# Designing a minibinder for a DUF4082 domain-containing protein from Sphingomonas montanisoli

Target sequence: MQIDETYANFALLAKVTVTTDLVGVQIGAYLNVTGDTPIIAIRSETHFVAHQFTTRSGSSWSFFVQAFNADGTLASGADITCYVYDKPWALVGPFGYGLAVWDAAGALTFHSSRRYLRVEALLTGADYRTSLPAATYPAGRTYAVIPAKLIGTIDVDSVASGSIGEYINSFFMQILGFKFGATTLSGADCLAVEDVQTSTTPNIPEHYDYVDYAYLVVDVTHQ

Starting binder: MKVFKLKRNNIVQFLVLEDDGDLYGIEVEYDDDNDIINGPFFDDLSEEEKEVFRELKRKKLESQ

Predicted structure:
């Protein structure tokens, strides 16, 4: 997903609270929606939260989100509030009475009865590990975050186990998590994946840094 | 583009990392013969993903 000023017309498709658990191979939660180009904003007041990956099949979209304890370890049983926005023409149901706008191709671009994405800030930085995100906001408003892409690191490694022909292979993913207080937004470096296995075939070591960051803070008050 | 795999029991999850940092996931469940029983069809997997299942079948044959 690319974050820029063109999201001004996105409208709220869904607001859903998901609860994390072991699902398949990871601890987290899937949020499933039908849409055109849906985007997800996430919020928690109790945990650091992150959006790890998206799966798409046609118009079916699945967002995988995770929650983390204060020490950056994965949390199961944690609630994550998700706000899903999409292009106005992707929203279904009765529009009711109101003002509507269509483009030249006939696609709905605005309807006065919809709740729209309200961007409060675009925040960027060079390396989240050297200066974690922190921000303050006026009291009485509610906010969520839309991270652009992976903000984190991936480390693949291998070490000899001490037994001939045996290796300890690792895959670690760190991710930037976000947590809201009453008037604050805080970031943390969180351990999204910790996979350590023995094998007779060593991993080829590799390291990927996606630590320069961009994320939107959106006003979700009364949504 | 880079593909990583995570495995728990009989489930494999492929994580596909694009050069720009987009991350996509694909989850596949397989049986005791290492045949896919839930998820995308084998023929719809990338060659790298297919190789994971070829290796599983090869290792099972070597252990018999």
């Amino acid at each position: 997903m690319q974050i820029d000023e063109t999201y001004a017309n996105f409208a709220l498709l869904a607001k859903v609270t998901v609860t994390t658990d072991l699902v398949g191979v990871q601890i987290g939660a899937y949020l499933n929606v039908t849409g055109d180009t849906p985007i997800i904003a996430i919020r928690s007041e109790t945990h650091f939260v992150a959006h790890q990956f998206t799966t798409r099949s046609g118009s079916s979209w699945s967002f995988f989100v995770q929650a983390f304890n204060a020490d950056g370890t994965l949390a199961s049983g944690a609630d994550i509030t998700c706000y899903v926005y999409d292009k106005p023409w992707a929203l279904v149901g009765p529009f009711g009475y109101g003002l509507a706008v269509w483009d030249a191709a006939g696609a709905l671009t605005f309807h006065s009865s919809r709740r729209y994405l309200r961007v409060e800030a675009l925040l960027t930085g060079a390396d989240y590990r050297t200066s974690l995100p922190a921000a303050t906001y006026p009291a009485g408003r509610t906010y969520a975050v839309i991270p652009a892409k992976l903000i984190g690191t991936i480390d693949v490694d291998s070490v000899a186990s001490g037994s001939i022909g045996e290796y300890i292979n690792s895959f670690f993913m760190q991710i930037l998590g976000f947590k809201f207080g009453a008037t604050t937004l805080s970031g943390a470096d969180c351990l999204a994946v910790e996979d350590v296995q023995t094998s007779t075939t060593p991993n080829i070591p590799e390291h990927y840094d996606y630590v320069d960051y961009a994320y939107l803070v959106v006003d979700v008050t009364h949504q | 583009m880079k593909v990583f795999k995570l495995k728990r029991n009989n489930i494999v999850q492929f994580l596909v990392l694009e050069d720009d940092g987009d991350l996509y996931g694909i989850e596949v469940e397989y049986d005791d013969d290492n045949d896919i029983i839930n998820g995308p069809f084998f023929d719809d997997l990338s060659e790298e993903e297919k190789e994971v299942f070829r290796e599983l079948k090869r290792k099972k044959l070597e252990s018999q």

All structures and effects described here are computed predictions, not measurements.

## Q13Y

What happens to affinity when Q13Y is introduced into the binder?

Prediction: Affinity falls sharply. Gln13, on the binder's second strand, rests against the target's Val25 and Phe53 and hydrogen-bonds to Gln26 and Tyr30. With tyrosine, no reliable complex emerges. The rigid ring may be too bulky for this partly polar spot.

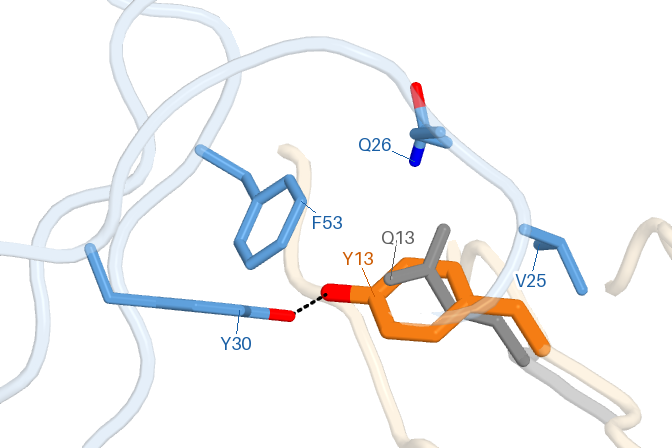
Q13Y beside target Val25, Gln26, Tyr30 and Phe53, with the old side chain gray, the new one orange and target residues blue. Dashes in these pictures mark polar contacts in a single prediction; the discussion ignores those that don't recur across predictions.

## E18R and E27M

Is the E18R/E27M version a better binder than the working design?

Prediction: No, it is poorer. Binder Glu18 only grazes target Tyr210, while Glu27, on the third strand, hydrogen-bonds to target Tyr30. Neither replacement holds a lasting contact, and binder Leu15 leaves target Phe171. Despite new contacts elsewhere, the lost hydrogen bond may matter, though the changes are not tested separately.

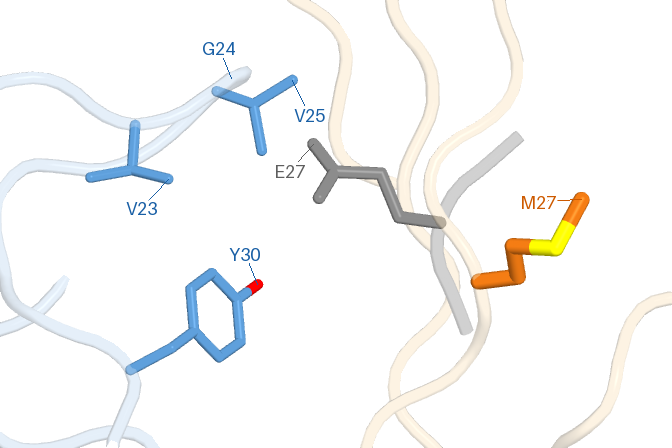
E27M with target Val23, Gly24, Val25 and Tyr30.

## D22R and L23G

Would one anticipate the D22R/L23G variant to bind less well than the working design?

Prediction: Yes, much weaker binding is anticipated. On the binder's third strand, Asp22 hydrogen-bonds to the backbone of target Met1. Leu23 nestles against target Gln52, Phe53 and Met173 and pairs its backbone with Thr54. The variant has no dependable placement. Glycine removes a hydrophobic anchor and may loosen the strand, but the charge reversal could contribute too.

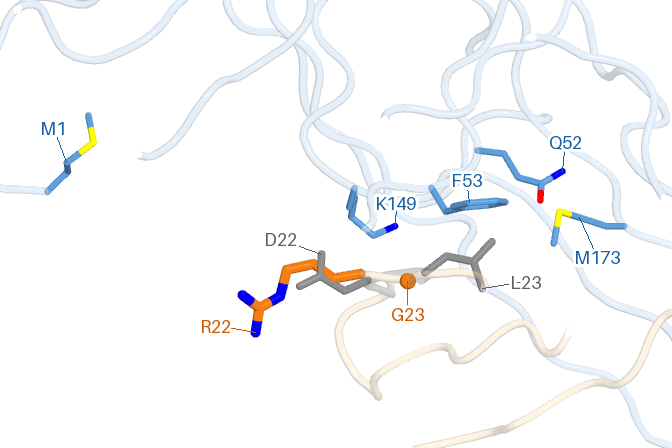
L23G and D22R with target Met1, Gln52, Phe53, Lys149 and Met173.

## F4Y and P40N

Is F4Y with P40N beneficial, detrimental or neutral?

Prediction: Strongly detrimental. Phe4, on the binder's first strand, sits among target Ile154, Val156, Phe171 and Tyr208, whereas Pro40, in the first helix, has no stable contact. The variant does not dock convincingly. A hydroxyl may be unwelcome in that greasy patch, or losing proline may disturb the fold.

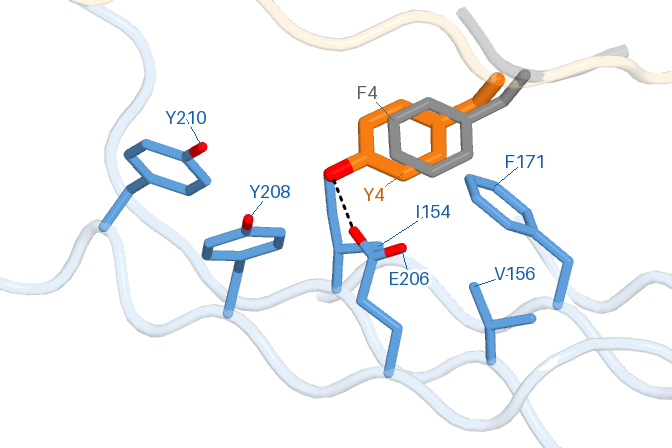
F4Y with target Ile154, Val156, Phe171, Glu206, Tyr208 and Tyr210.

## I11L

How does I11L compare with the working design?

Prediction: It probably underperforms. Ile11, on the binder's second strand, lies against the target's loop residues Gly24 and Val25, but leucine keeps only Gly24. Isoleucine branches closer to the backbone, which suits strands and may fit this loop better.

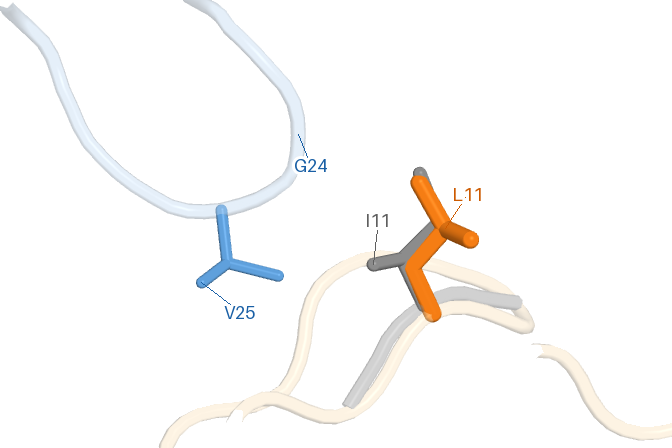
I11L with target Gly24 and Val25.

## F4D and L17W

Does the F4D/L17W variant outperform the working design?

Prediction: No, it underperforms badly. Binder Phe4 fills its hydrophobic patch and Leu17, on the second strand, leans on target Tyr210, but the variant finds no trustworthy binding position. Burying a charge in place of Phe4 is a plausible cause, although tryptophan's bulk cannot be ruled out.

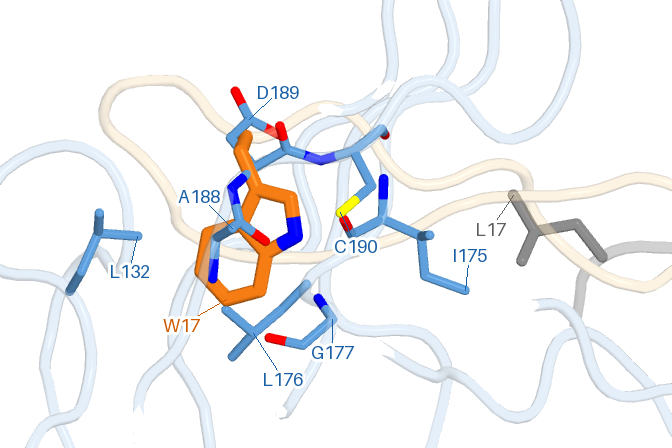
L17W, with the variant laid onto the earlier design's pose, and target Leu132, Ile175, Leu176, Gly177, Ala188, Asp189 and Cys190.

## N34G

What does N34G do to affinity?

Prediction: Affinity rises. This binder loop position has no persistent target contact before or after, so contacts do not explain the gain. Glycine may ease the turn. N34G joins the working design.

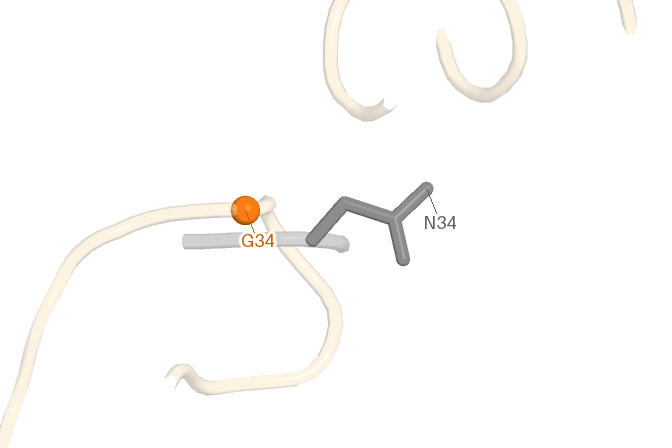
N34G, with no target residue close enough to draw.

## Q13S and L17M

Does Q13S with L17M make a better binder than the working design?

Prediction: No, a poorer one. Binder Ser13 merely brushes target Val25, giving up glutamine's hydrogen bonds and its contact with Phe53. Binder Met17 keeps target Tyr210 and adds Leu150, while binder Leu23 loses target Met173. Serine is probably too short, though its effect is not isolated.

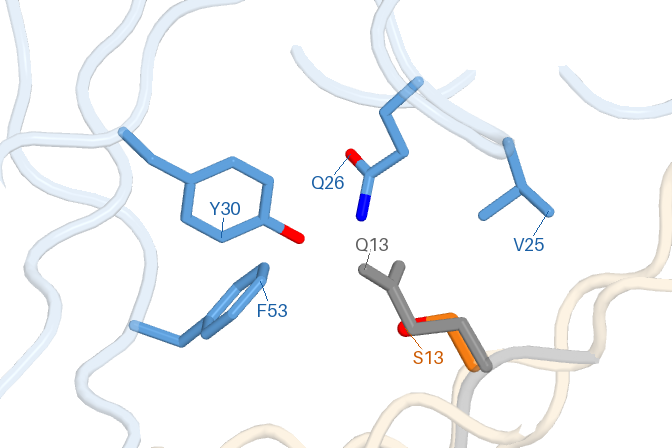
Q13S with target Val25, Gln26, Tyr30 and Phe53.

## R8K and L15F

Would one expect weaker binding from R8K with L15F?

Prediction: Yes, weaker binding is expected. On the binder's first strand, Lys8 keeps target Val25 but loses arginine's contact with Leu22 and its hydrogen bond to the Gly24 backbone. On the second, Phe15 extends beyond leucine's partners, target Phe53 and Phe171, to Gln26, Gln52, Met173 and Val193.

Meanwhile binder Leu6 loses Phe171 and binder Gln13 loses its hydrogen bonds. The larger ring may crowd its neighbors, though either change could be responsible.

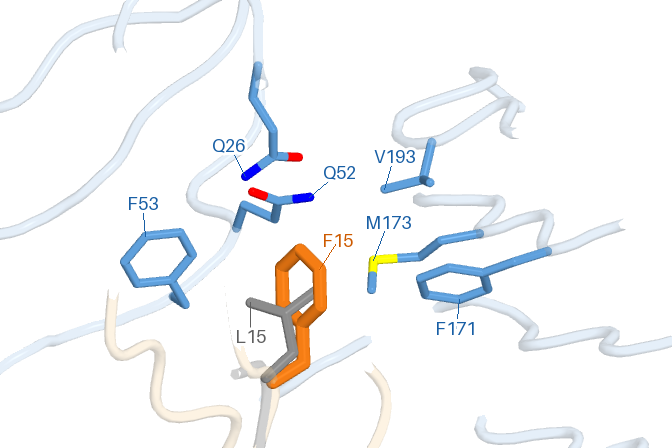
L15F with target Gln26, Gln52, Phe53, Phe171, Met173 and Val193.

## F41A and V52Y

Which label fits F41A with V52Y: beneficial, detrimental or neutral?

Prediction: Beneficial. These positions lie in the binder's first and second helices, and neither consistently touches the target in either form. Contacts offer no explanation, though the helices may settle better. Both changes are carried forward.

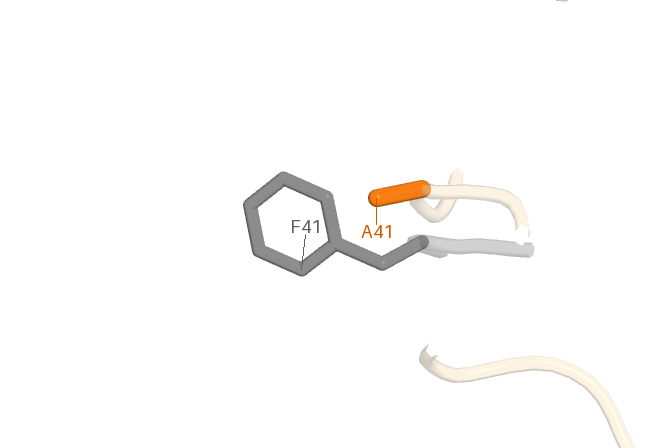
F41A, with no target residue close enough to draw.

## G25Q

How does G25Q fare against the working design?

Prediction: It probably matches it. On the binder's third strand, Gln25 keeps glycine's backbone hydrogen bond to target Thr55 and gains contact with Phe53, but loses the backbone pairing with Thr54. Binder Gln13 also lets go of target Tyr30 and Phe53. Gains and losses may cancel, and Gly25 stays.

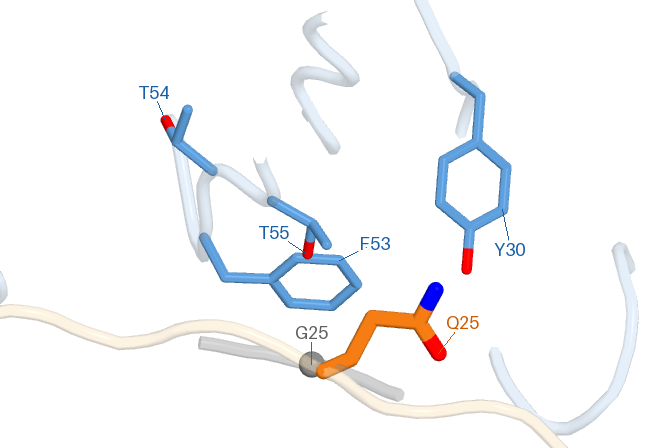
G25Q with target Tyr30, Phe53, Thr54 and Thr55.

## L23D

Does L23D outperform the working design at binding?

Prediction: No, it falls far behind. Binder Asp23 retains only target Phe53, losing Gln52 and Met173, and both it and binder Gly25 lose their backbone pairing with target Thr54. This change alone suggests that a large nonpolar side chain holds the strand in place, consistent with the earlier glycine variant.

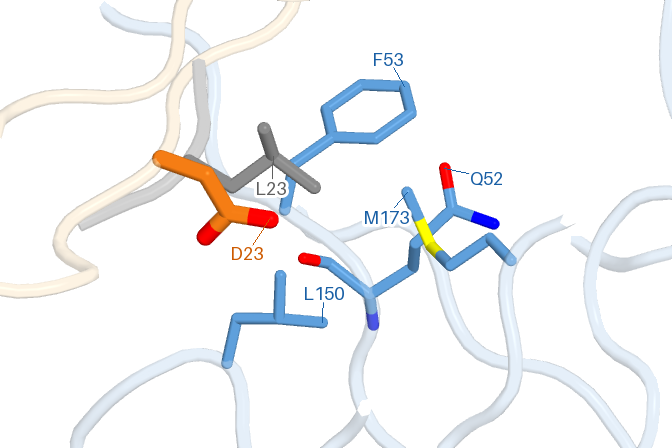
L23D with target Gln52, Phe53, Leu150 and Met173.

## L17E

What happens to affinity with L17E?

Prediction: Affinity holds steady. Binder Glu17 rests on target Tyr210 as leucine does, and binder Lys7 gains a backbone hydrogen bond to target Gln197. The spot may be exposed enough to tolerate a charge. The working design keeps Leu17.

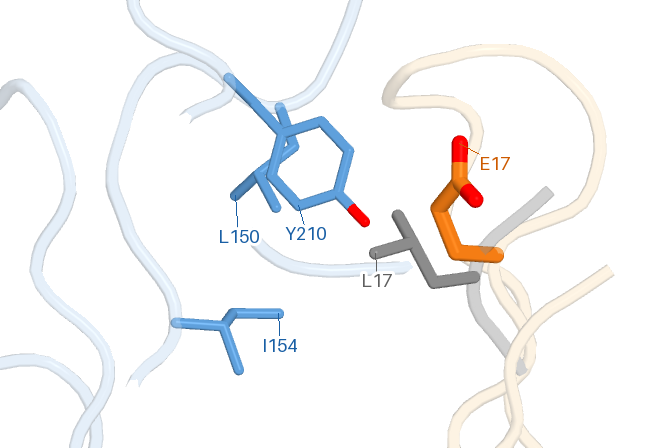
L17E with target Leu150, Ile154 and Tyr210.

## D22E and K57L

Is the D22E/K57L version a better binder than the working design?

Prediction: Yes, it is better. Binder Asp22 by now forms a salt bridge with target Lys149, which Glu22 only skims. Position 57, in the binder's second helix, makes no regular contact either way. Elsewhere, binder Leu17 reaches target Leu150, and binder Asp44 touches and hydrogen-bonds to target Ser57. These additions may outweigh the lost salt bridge, but neither change can be credited alone. Both are kept.

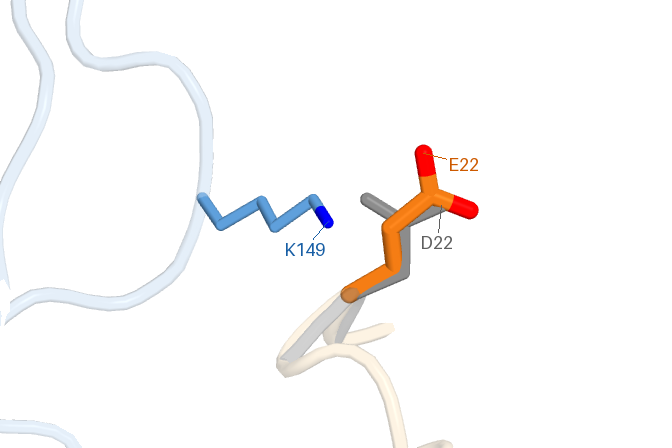
D22E with target Lys149.

## R8L and E18D

Would one anticipate poorer binding from R8L with E18D?

Prediction: No, comparable binding is anticipated. Binder Leu8 covers target Leu22 and Val25 as arginine does, suggesting that nonpolar contact matters more here than charge. Binder Asp18 gives up only a faint touch on target Tyr210. Neither change is kept.

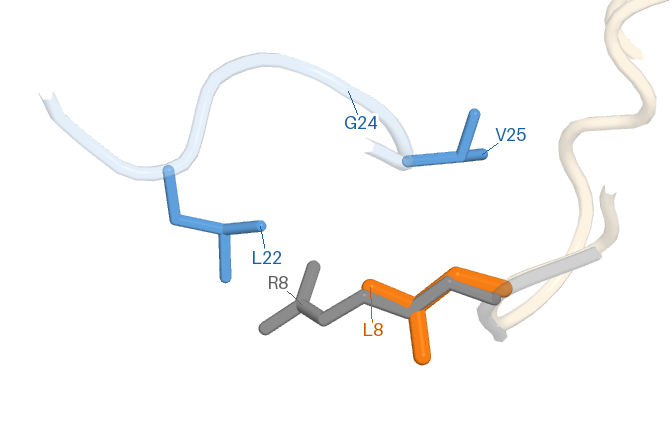
R8L with target Leu22, Gly24 and Val25.

## K5I

Is K5I beneficial, detrimental or neutral?

Prediction: Beneficial. Lys5, on the binder's first strand, grazes target Asp195, and isoleucine lightly touches both Asp195 and Phe171. Such faint contacts explain little, but isoleucine may steady the strand between binder Phe4 and Leu6. K5I is kept.

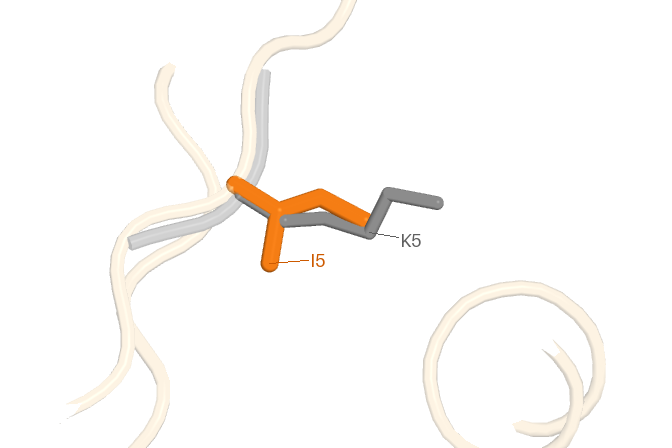
K5I, with no target residue close enough to draw.

## The final design

The best design overall carries K5I, D22E, N34G, F41A, V52Y and K57L. It is predicted to bind far better than the starting binder, with a confidently modelled interface.

Final sequence: MKVFILKRNNIVQFLVLEDDGELYGIEVEYDDDGDIINGPAFDDLSEEEKEYFRELLRKKLESQ

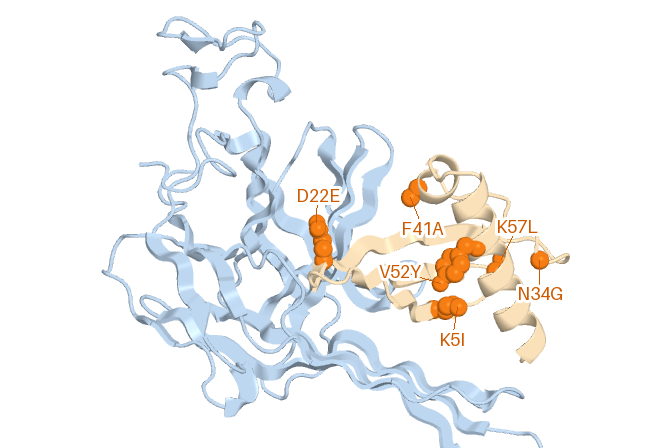
The final complex, with the target pale blue, the binder pale orange and side chains that differ from the start as orange spheres.

## What does this target want from a binder?

The predictions favor strands that lay nonpolar side chains across the target's sheet. Binder Phe4 meets target Ile154, Val156, Phe171 and Tyr208. Binder Leu6 and Leu15 also rest on Phe171, and binder Leu23 covers target Gln52, Phe53 and Met173. At the target's Val25 loop, isoleucine is preferred at binder position 11, while arginine or leucine appears to serve at position 8.

Polar contacts complete the modelled fit. Binder Gln13 bonds to target Gln26 and Tyr30, and binder Glu27 to Tyr30. The binder's third strand pairs its backbone with target Leu150 and Thr54. From the helices, binder Asp44 reaches target Ser57, and binder Ser63 reaches target Ser199 and Thr200.

The predictions argue against aspartate at binder position 23, tyrosine at 13 and leucine at 11. Less certainly, because they come from paired changes, they also discourage polar groups at 4, serine at 13, phenylalanine at 15, glycine at 23 and methionine at 27. Position 17 tolerates glutamate. The favored route keeps the central contacts intact and adjusts the surrounding strand, loop and helix positions.